Antibody variants against a Fis family transcriptional regulator

The target was a Fis family transcriptional regulator: MKALGKREMGRLERELVACLTDACETAKAEIVGFSWLTHRLDPEDFPGSLRITWVFEQEADKAAAVAGDAKARMLALTCQALDHAGIQLDHPAWHVRYDSEEACARVHGGDWGKRLQGH

The starting antibody Fv, numbered sequentially along each chain, was: VH: QVQLVQSGAEVKKPGSSVKVSCKASGGNKGEGISSWVRQAPGQGLEYLGEVFPISGYTNYNKKFKGRVTITADKSTSTAYMELSSLRSEDTAVYYCARDFPLGSPGGVFMAYWGQGTMVTVSS VL: DVVMTQSPLSLPVTLGQPASISCRSSQSLLSSPGKYYLNWFQQRPGQSPRRLIYKVSNRDSGVPDRFSGSGSGTDFTLKISRVEAEDVGVYYCMQDTKDTPTFGQGTKLEIK

A model of the two together, with the target as the first chain:
Amino acid sequence: MKALGKREMGRLERELVACLTDACETAKAEIVGFSWLTHRLDPEDFPGSLRITWVFEQEADKAAAVAGDAKARMLALTCQALDHAGIQLDHPAWHVRYDSEEACARVHGGDWGKRLQGH
Amino acid sequence: QVQLVQSGAEVKKPGSSVKVSCKASGGNKGEGISSWVRQAPGQGLEYLGEVFPISGYTNYNKKFKGRVTITADKSTSTAYMELSSLRSEDTAVYYCARDFPLGSPGGVFMAYWGQGTMVTVSS
Amino acid sequence: DVVMTQSPLSLPVTLGQPASISCRSSQSLLSSPGKYYLNWFQQRPGQSPRRLIYKVSNRDSGVPDRFSGSGSGTDFTLKISRVEAEDVGVYYCMQDTKDTPTFGQGTKLEIK
Repeated sequence: MKALGKREMGRLERELVACLTDACETAKAEIVGFSWLTHRLDPEDFPGSLRITWVFEQEADKAAAVAGDAKARMLALTCQALDHAGIQLDHPAWHVRYDSEEACARVHGGDWGKRLQGH
Repeated sequence: QVQLVQSGAEVKKPGSSVKVSCKASGGNKGEGISSWVRQAPGQGLEYLGEVFPISGYTNYNKKFKGRVTITADKSTSTAYMELSSLRSEDTAVYYCARDFPLGSPGGVFMAYWGQGTMVTVSS
Repeated sequence: DVVMTQSPLSLPVTLGQPASISCRSSQSLLSSPGKYYLNWFQQRPGQSPRRLIYKVSNRDSGVPDRFSGSGSGTDFTLKISRVEAEDVGVYYCMQDTKDTPTFGQGTKLEIK
């Protein structure tokens, strides 16, 4: 197992952020109620620690998207972003999370730093 | 609305160092690259360096190699830039700029800027 | 490092007339996702820089539609269709596709 150095990780993360931003802009045009997405990683456990969270405004919209055709689209856009950034995952779907502003507001007072803590 | 508020103006002597802070408010929607850019009087914009809070990655303009240290405190959403061994040609306005890629389109590529911090280096 | 070259460096314009600012890079700005991360900033006298355009042609919120950006490869342009008094300032292009972001020298727009 080979850990990436700080310079290598930062360049990778900058490219990942650029690719995920493109995915986010595409998804805002296509997916009802979708708001933004984010990632988290631990440089000491990469790429296994990578998590990508798709955030909706309303819990109902999140639930509808995850139960419908939009789930496959979000995974496809995530995989495209990962591929363009040069990141290989054995099971990409296991690295994708879904959340909402409504749930964050209710449980964590809107504090996404706290909401995303630990993934 | 993301707002970046920088620490106040500084007057420094040659050979000393300065540390400028930049606090982000108006959002907890993830973390992006914190960048520092300066502008000497009557001159253009000059990139100093950046830090990525999650990975700790830093990149510095080679012109300033060894004199610039950029850090971030994720818990307070505050970034810091320290410039050491100051010279009179380091007199400039120092700006922080931030990426907040999460929550809005176009949140990357120095989307948000602080008000600037004047650093004057004179004997 | 990628060198960004702007022209003209000084741009006097009559109110109501169009203005055009060119930005050239020393190498292609095409990124791995097939996008160009070329951005435009405006700095009004005495103020901090403000981003106007990101990723070549996307206007930031609150930027009037008289501002437009275009280009590809190494050649990019910012256009103002009808210059207004509030447009006075210095305009910078910036690339952010590789290791180190770099700015053009700036173009000072003035009213004749």

Every structure and outcome here came from computational prediction, and none was measured.

The first trial, VH Lys29Phe + VH Leu102Met + VL Pro101Asp, was a probable wash. VH Phe29 gave up the lysine's salt bridge to target Glu101, VH Met102 kept target Thr38 but lost Trp36, and VL Asp101 found no lasting partner. VH Asn28 settled against target Trp36, perhaps compensating. The start remained the parent sequence.

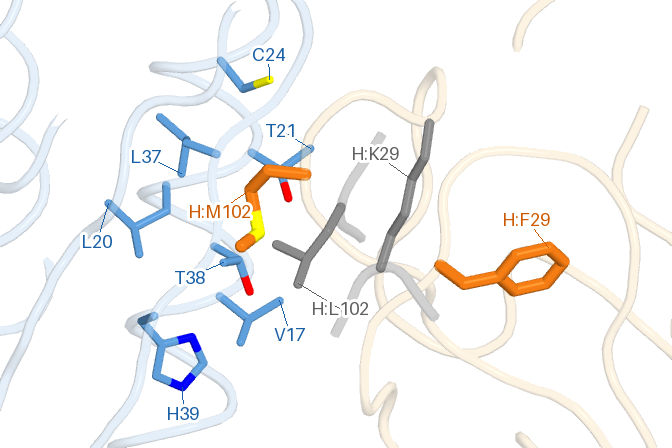
VH Leu102Met and VH Lys29Phe, with old side chains gray, new ones orange, and target residues including Leu20, Leu37 and Thr38 blue. These views use one predicted model apiece and draw its polar contacts as dashes; the text counts only contacts that most of the models share.

With VH Lys29Phe + VH Ile33Phe + VH Pro105Ala, the complex was likely looser than with the parent sequence. The original residues had met target Trp36, Glu101, Arg14 and Glu25. The variant could not be placed reliably, so we cannot say which contacts suffered.

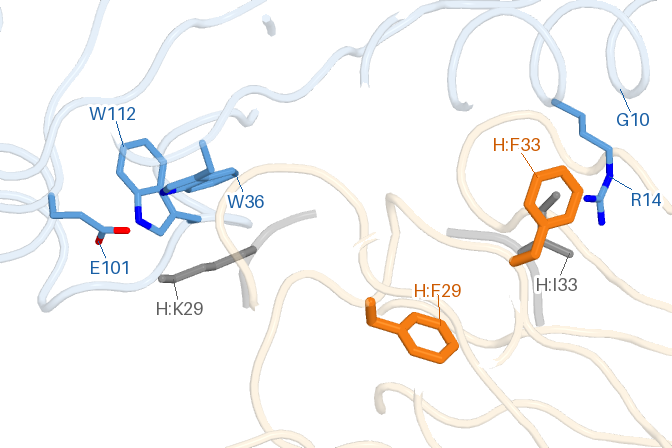
VH Lys29Phe and VH Ile33Phe laid onto the earlier pose, with target Arg14, Trp36 and Glu101.

The VH Phe52Val variant was predicted to bind worse. The ring had rested against target Glu13, and valine may be too short to cover that helix surface, although its placement was uncertain.

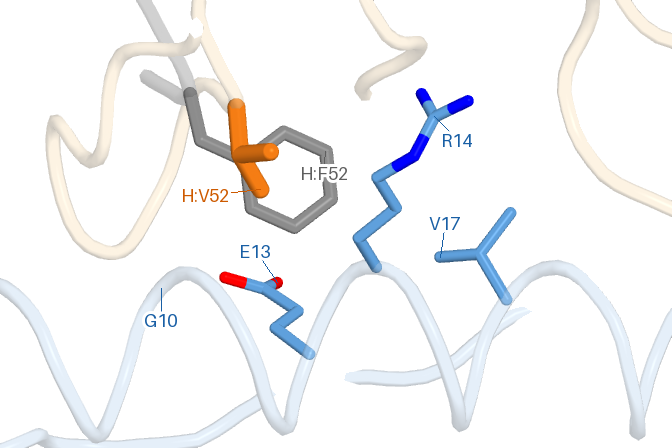
VH Phe52Val with target Gly10, Glu13, Arg14 and Val17.

Next came VH Ser55His + VH Gly103Asp + VL Lys98Gln, a probable impairment. VH Ser55 had hydrogen-bonded to target Glu13, VH Gly103 had grazed target Lys28 and Trp36, and VL Lys98 had no regular partner. Enlarging the small residues may have caused crowding, but no dependable structure emerged to show it.

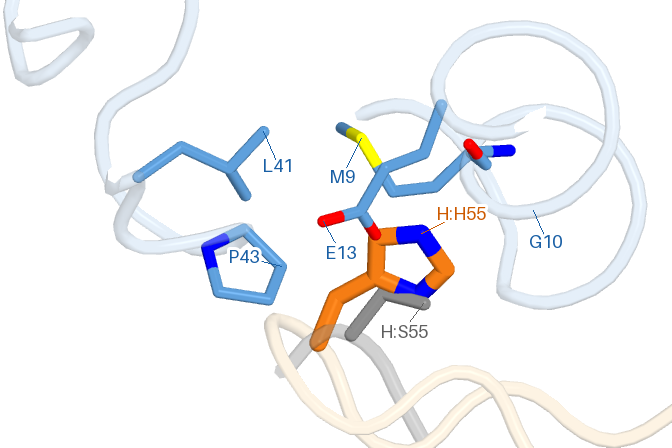
VH Ser55His laid onto the earlier pose, with target Glu13, Leu41 and Pro43.

The complex bearing VH Pro101Gly was likely about as tight as before. The proline's contact with target Val17 disappeared, as did that of VH Pro105 with target Glu25, suggesting that neither contributed much. The parent sequence was still the start.

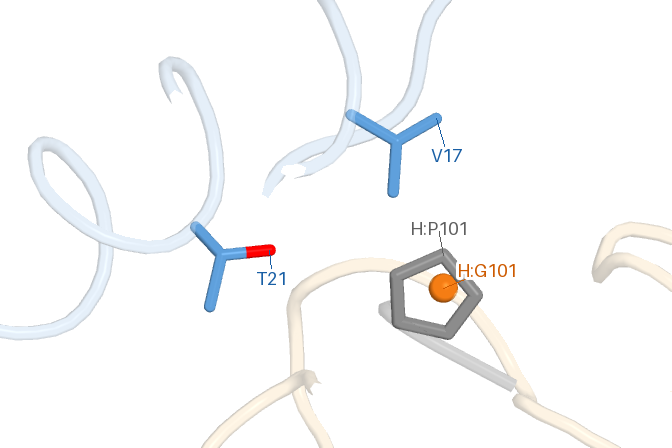
VH Pro101Gly with target Val17 and Thr21.

The VH Tyr57Leu variant was predicted to bind far better. Tyrosine had lain against target Lys6 and Gly10. Leucine kept both and added Met9, Glu13 and Pro43, while neighbouring VH Ser55 gained packing against target Leu41 and Pro43. A compact, branched hydrophobe apparently fitted between helix and loop better than a long, flat ring. This became the parent sequence.

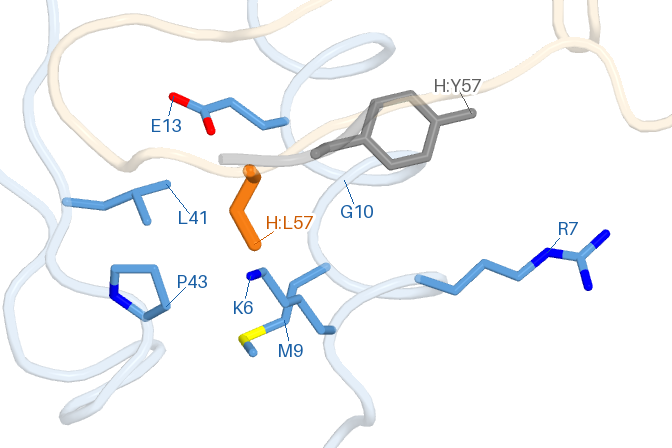
VH Tyr57Leu with target Lys6, Met9, Gly10, Glu13 and Pro43.

VH Phe52Lys brought a probable impairment, and a large one. The phenylalanine had by now covered target Glu13, Arg14 and Val17, whereas the lysine variant had no trustworthy placement. Taken with valine, this suggested a need for a broad, nonpolar face here.

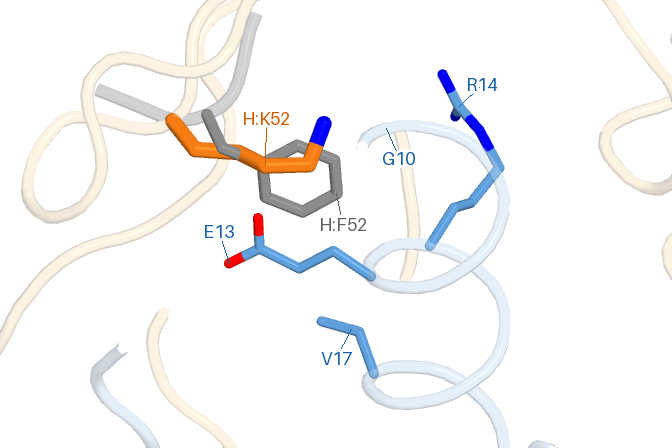
VH Phe52Lys with target Glu13, Arg14 and Val17.

With VH Val108Gly + VH Phe109Trp + VL Pro33Asn, the complex was likely far looser. Glycine surrendered the valine's packing against target Val17 and Thr21, tryptophan held target Arg14 but lost Ala18, and VH Asn59 let go of target Gly10. VL Asn33 did add a hydrogen bond to target Asp22, but the combined losses seemingly outweighed it.

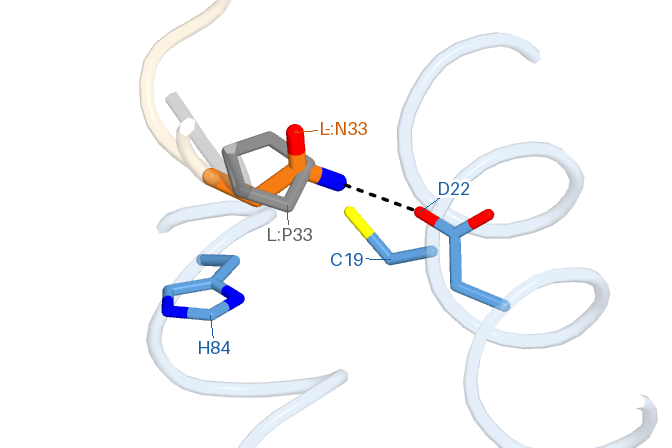
VL Pro33Asn with target Cys19, Asp22 and His84.

The VH Asn59Gln variant was expected to bind worse. Asparagine had hydrogen-bonded to the backbone of target Gly10 and Arg11, while glutamine only brushed Arg11 and Arg14. Both carry an amide, so the extra methylene probably moved that group out of register.

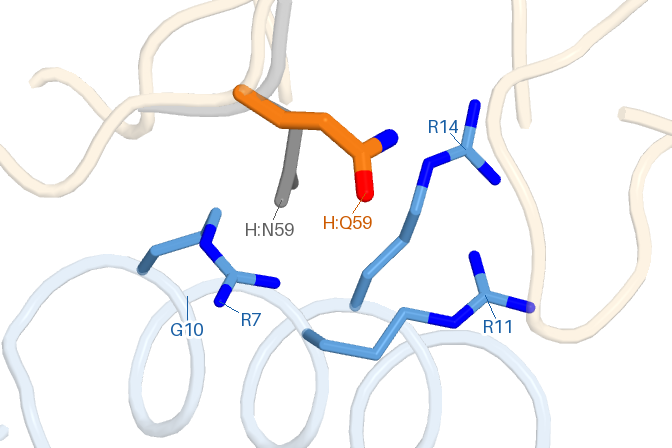
VH Asn59Gln with target Gly10, Arg11 and Arg14.

VL Asp96Gly was a probable improvement. The aspartate, salt-bridged to target Arg14 at the start, had only skimmed it in the parent sequence. With glycine there, VH Asp99 formed a bridge to that arginine and VH Ile33 met target Arg14 and Val17, though some nearby packing was lost. Removing an underused side chain may have let the arginine find better partners. The mutation was carried forward.

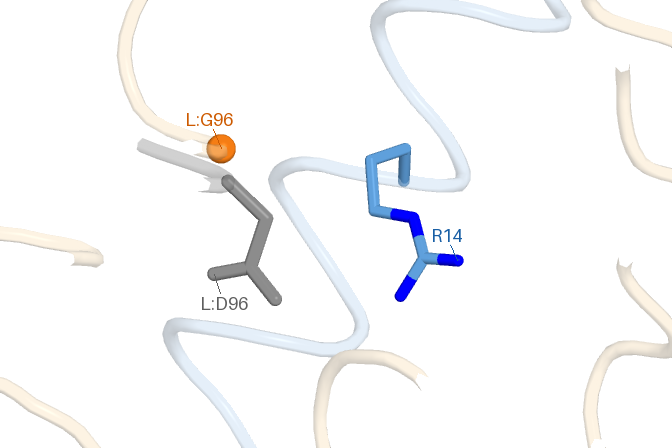
VL Asp96Gly with target Arg14.

The complex bearing VH Ile33Glu + VH Glu50Asp + VH Phe52Ala was likely far looser than with the parent sequence. All three original residues had engaged target Arg14. Stripping away hydrophobic cover while shortening a salt-bridge partner plausibly dismantled that site, but the variant's geometry was too uncertain to tell.

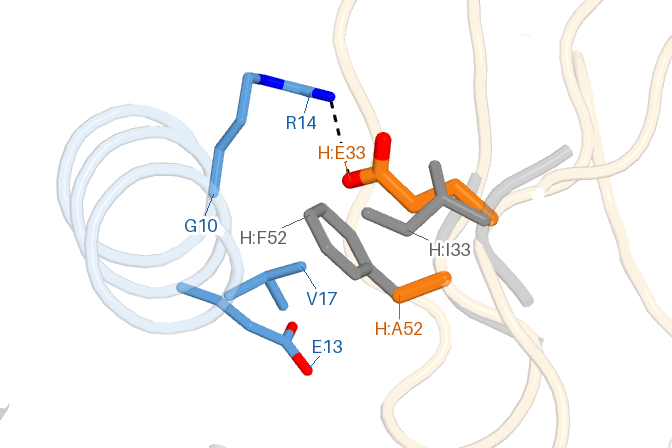
VH Phe52Ala and VH Ile33Glu with target Glu13, Arg14 and Val17.

The VH Ile33Leu + VH Ile54Trp + VL Tyr37Lys variant was predicted to bind about as well. VH Leu33 lost target Arg14 and Val17, and VL Lys37 lost target Ala18. Meanwhile, tryptophan kept target Arg40 and reached Gly113, and VH Phe52 regained target Val17. Gains and losses may have cancelled, and the parent sequence stayed.

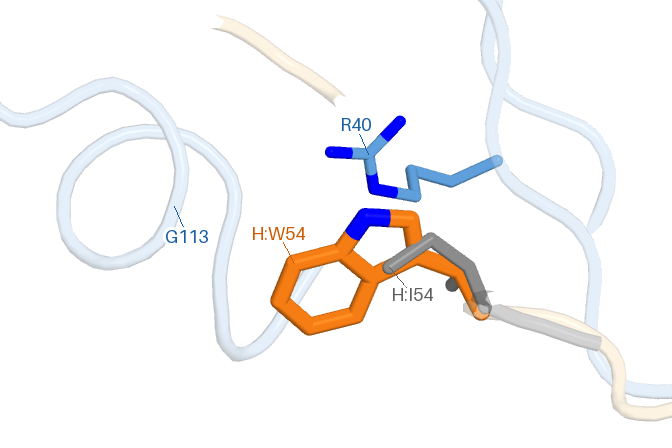
VH Ile54Trp with target Arg40 and Gly113.

For VH Lys29Gln + VH Ile33Leu + VH Ser55Gly, the prediction was a large impairment. Glutamine left target Trp36, leucine scarcely reached target Arg14, and glycine lost the hydrogen bond to target Glu13 along with most packing against Leu41 and Pro43. VH Asn59 also lost its bonds to the target backbone. Both trials replacing VH Ser55 fared badly, although neither isolated it.

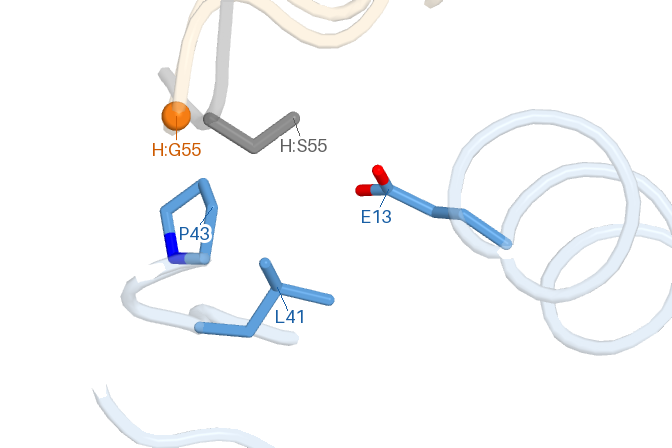
VH Ser55Gly with target Glu13, Leu41 and Pro43.

With VH Gly30Pro, the complex was likely tighter. Glycine had made no persistent contact, whereas proline nestled against target Trp36, Thr38, Trp112 and Leu116. Its nonpolar ring presumably suited this largely hydrophobic patch, and it may also have stiffened the binder's loop. It joined the parent sequence.

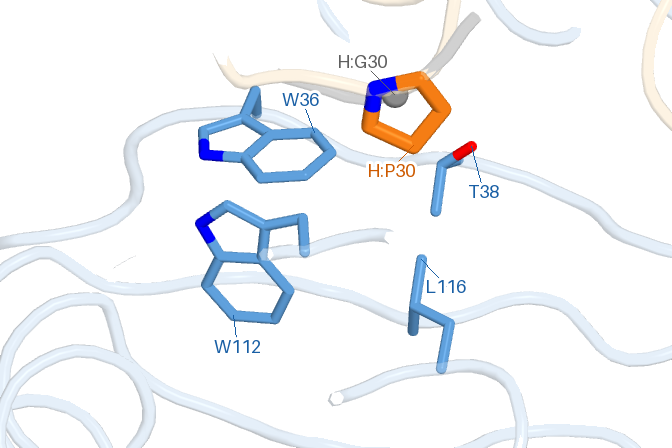
VH Gly30Pro with target Trp36, Thr38, Trp112 and Leu116.

The VH Ile54Asp + VL Pro33Asn + VL Pro101Asp variant was predicted to bind better. Where the old residues had offered only packing, VH Asp54 formed a salt bridge to target Arg40, VL Asp101 formed another to target Arg14, and VL Asn33 hydrogen-bonded to target Asp22. All three were kept, but none can take the credit alone. Indeed, each VL mutation had appeared earlier in a combination that brought no gain.

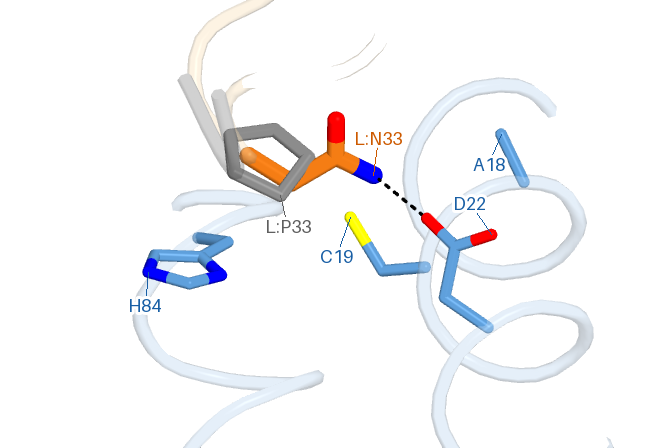
VL Pro33Asn with target Ala18, Cys19, Asp22 and His84.

The best design overall therefore carried VH Gly30Pro + VH Ile54Asp + VH Tyr57Leu + VL Pro33Asn + VL Asp96Gly + VL Pro101Asp. Its interface was modelled with confidence, and it was predicted to bind far better than the start.

Its sequence was: VH: QVQLVQSGAEVKKPGSSVKVSCKASGGNKPEGISSWVRQAPGQGLEYLGEVFPDSGLTNYNKKFKGRVTITADKSTSTAYMELSSLRSEDTAVYYCARDFPLGSPGGVFMAYWGQGTMVTVSS VL: DVVMTQSPLSLPVTLGQPASISCRSSQSLLSSNGKYYLNWFQQRPGQSPRRLIYKVSNRDSGVPDRFSGSGSGTDFTLKISRVEAEDVGVYYCMQGTKDTDTFGQGTKLEIK

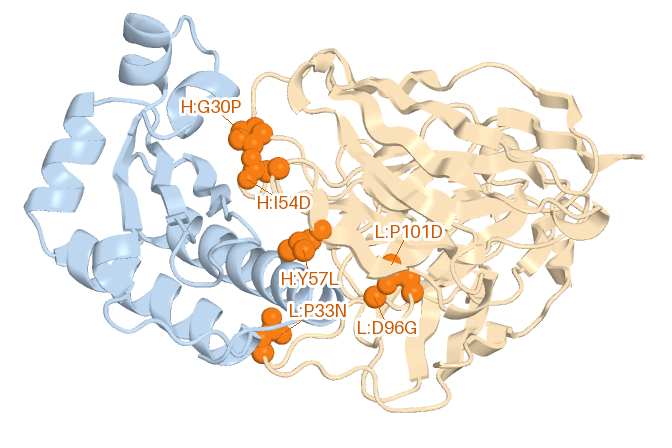
The whole final complex, with the target pale blue, the binder pale orange, and side chains that differ from the start as orange spheres.

So what did this target want from a binder? Along the target helix from Lys6 to Val17, the predictions favored a close fit: a branched hydrophobe at VH 57, an aromatic ring at VH 52, a short amide at VH 59 and, less certainly, a small hydroxyl side chain at VH 55. Against target Trp36 and Trp112, they favored proline at VH 30.

Around that packing, the preferred design matched charges. Acids at VH 50 and VL 101 met target Arg14, an acid at VH 54 met target Arg40, and VL Asn33, Tyr37 and Lys55 supplied polar partners for target Asp22, though none of these was tested alone. Placement seemed to matter, since glycine was preferred to an acid at VL 96. The predictions argued against shrinking or charging VH Phe52, lengthening VH Asn59, and combinations that stripped hydrophobic cover from target Arg14, Val17 and Thr21 without replacing it.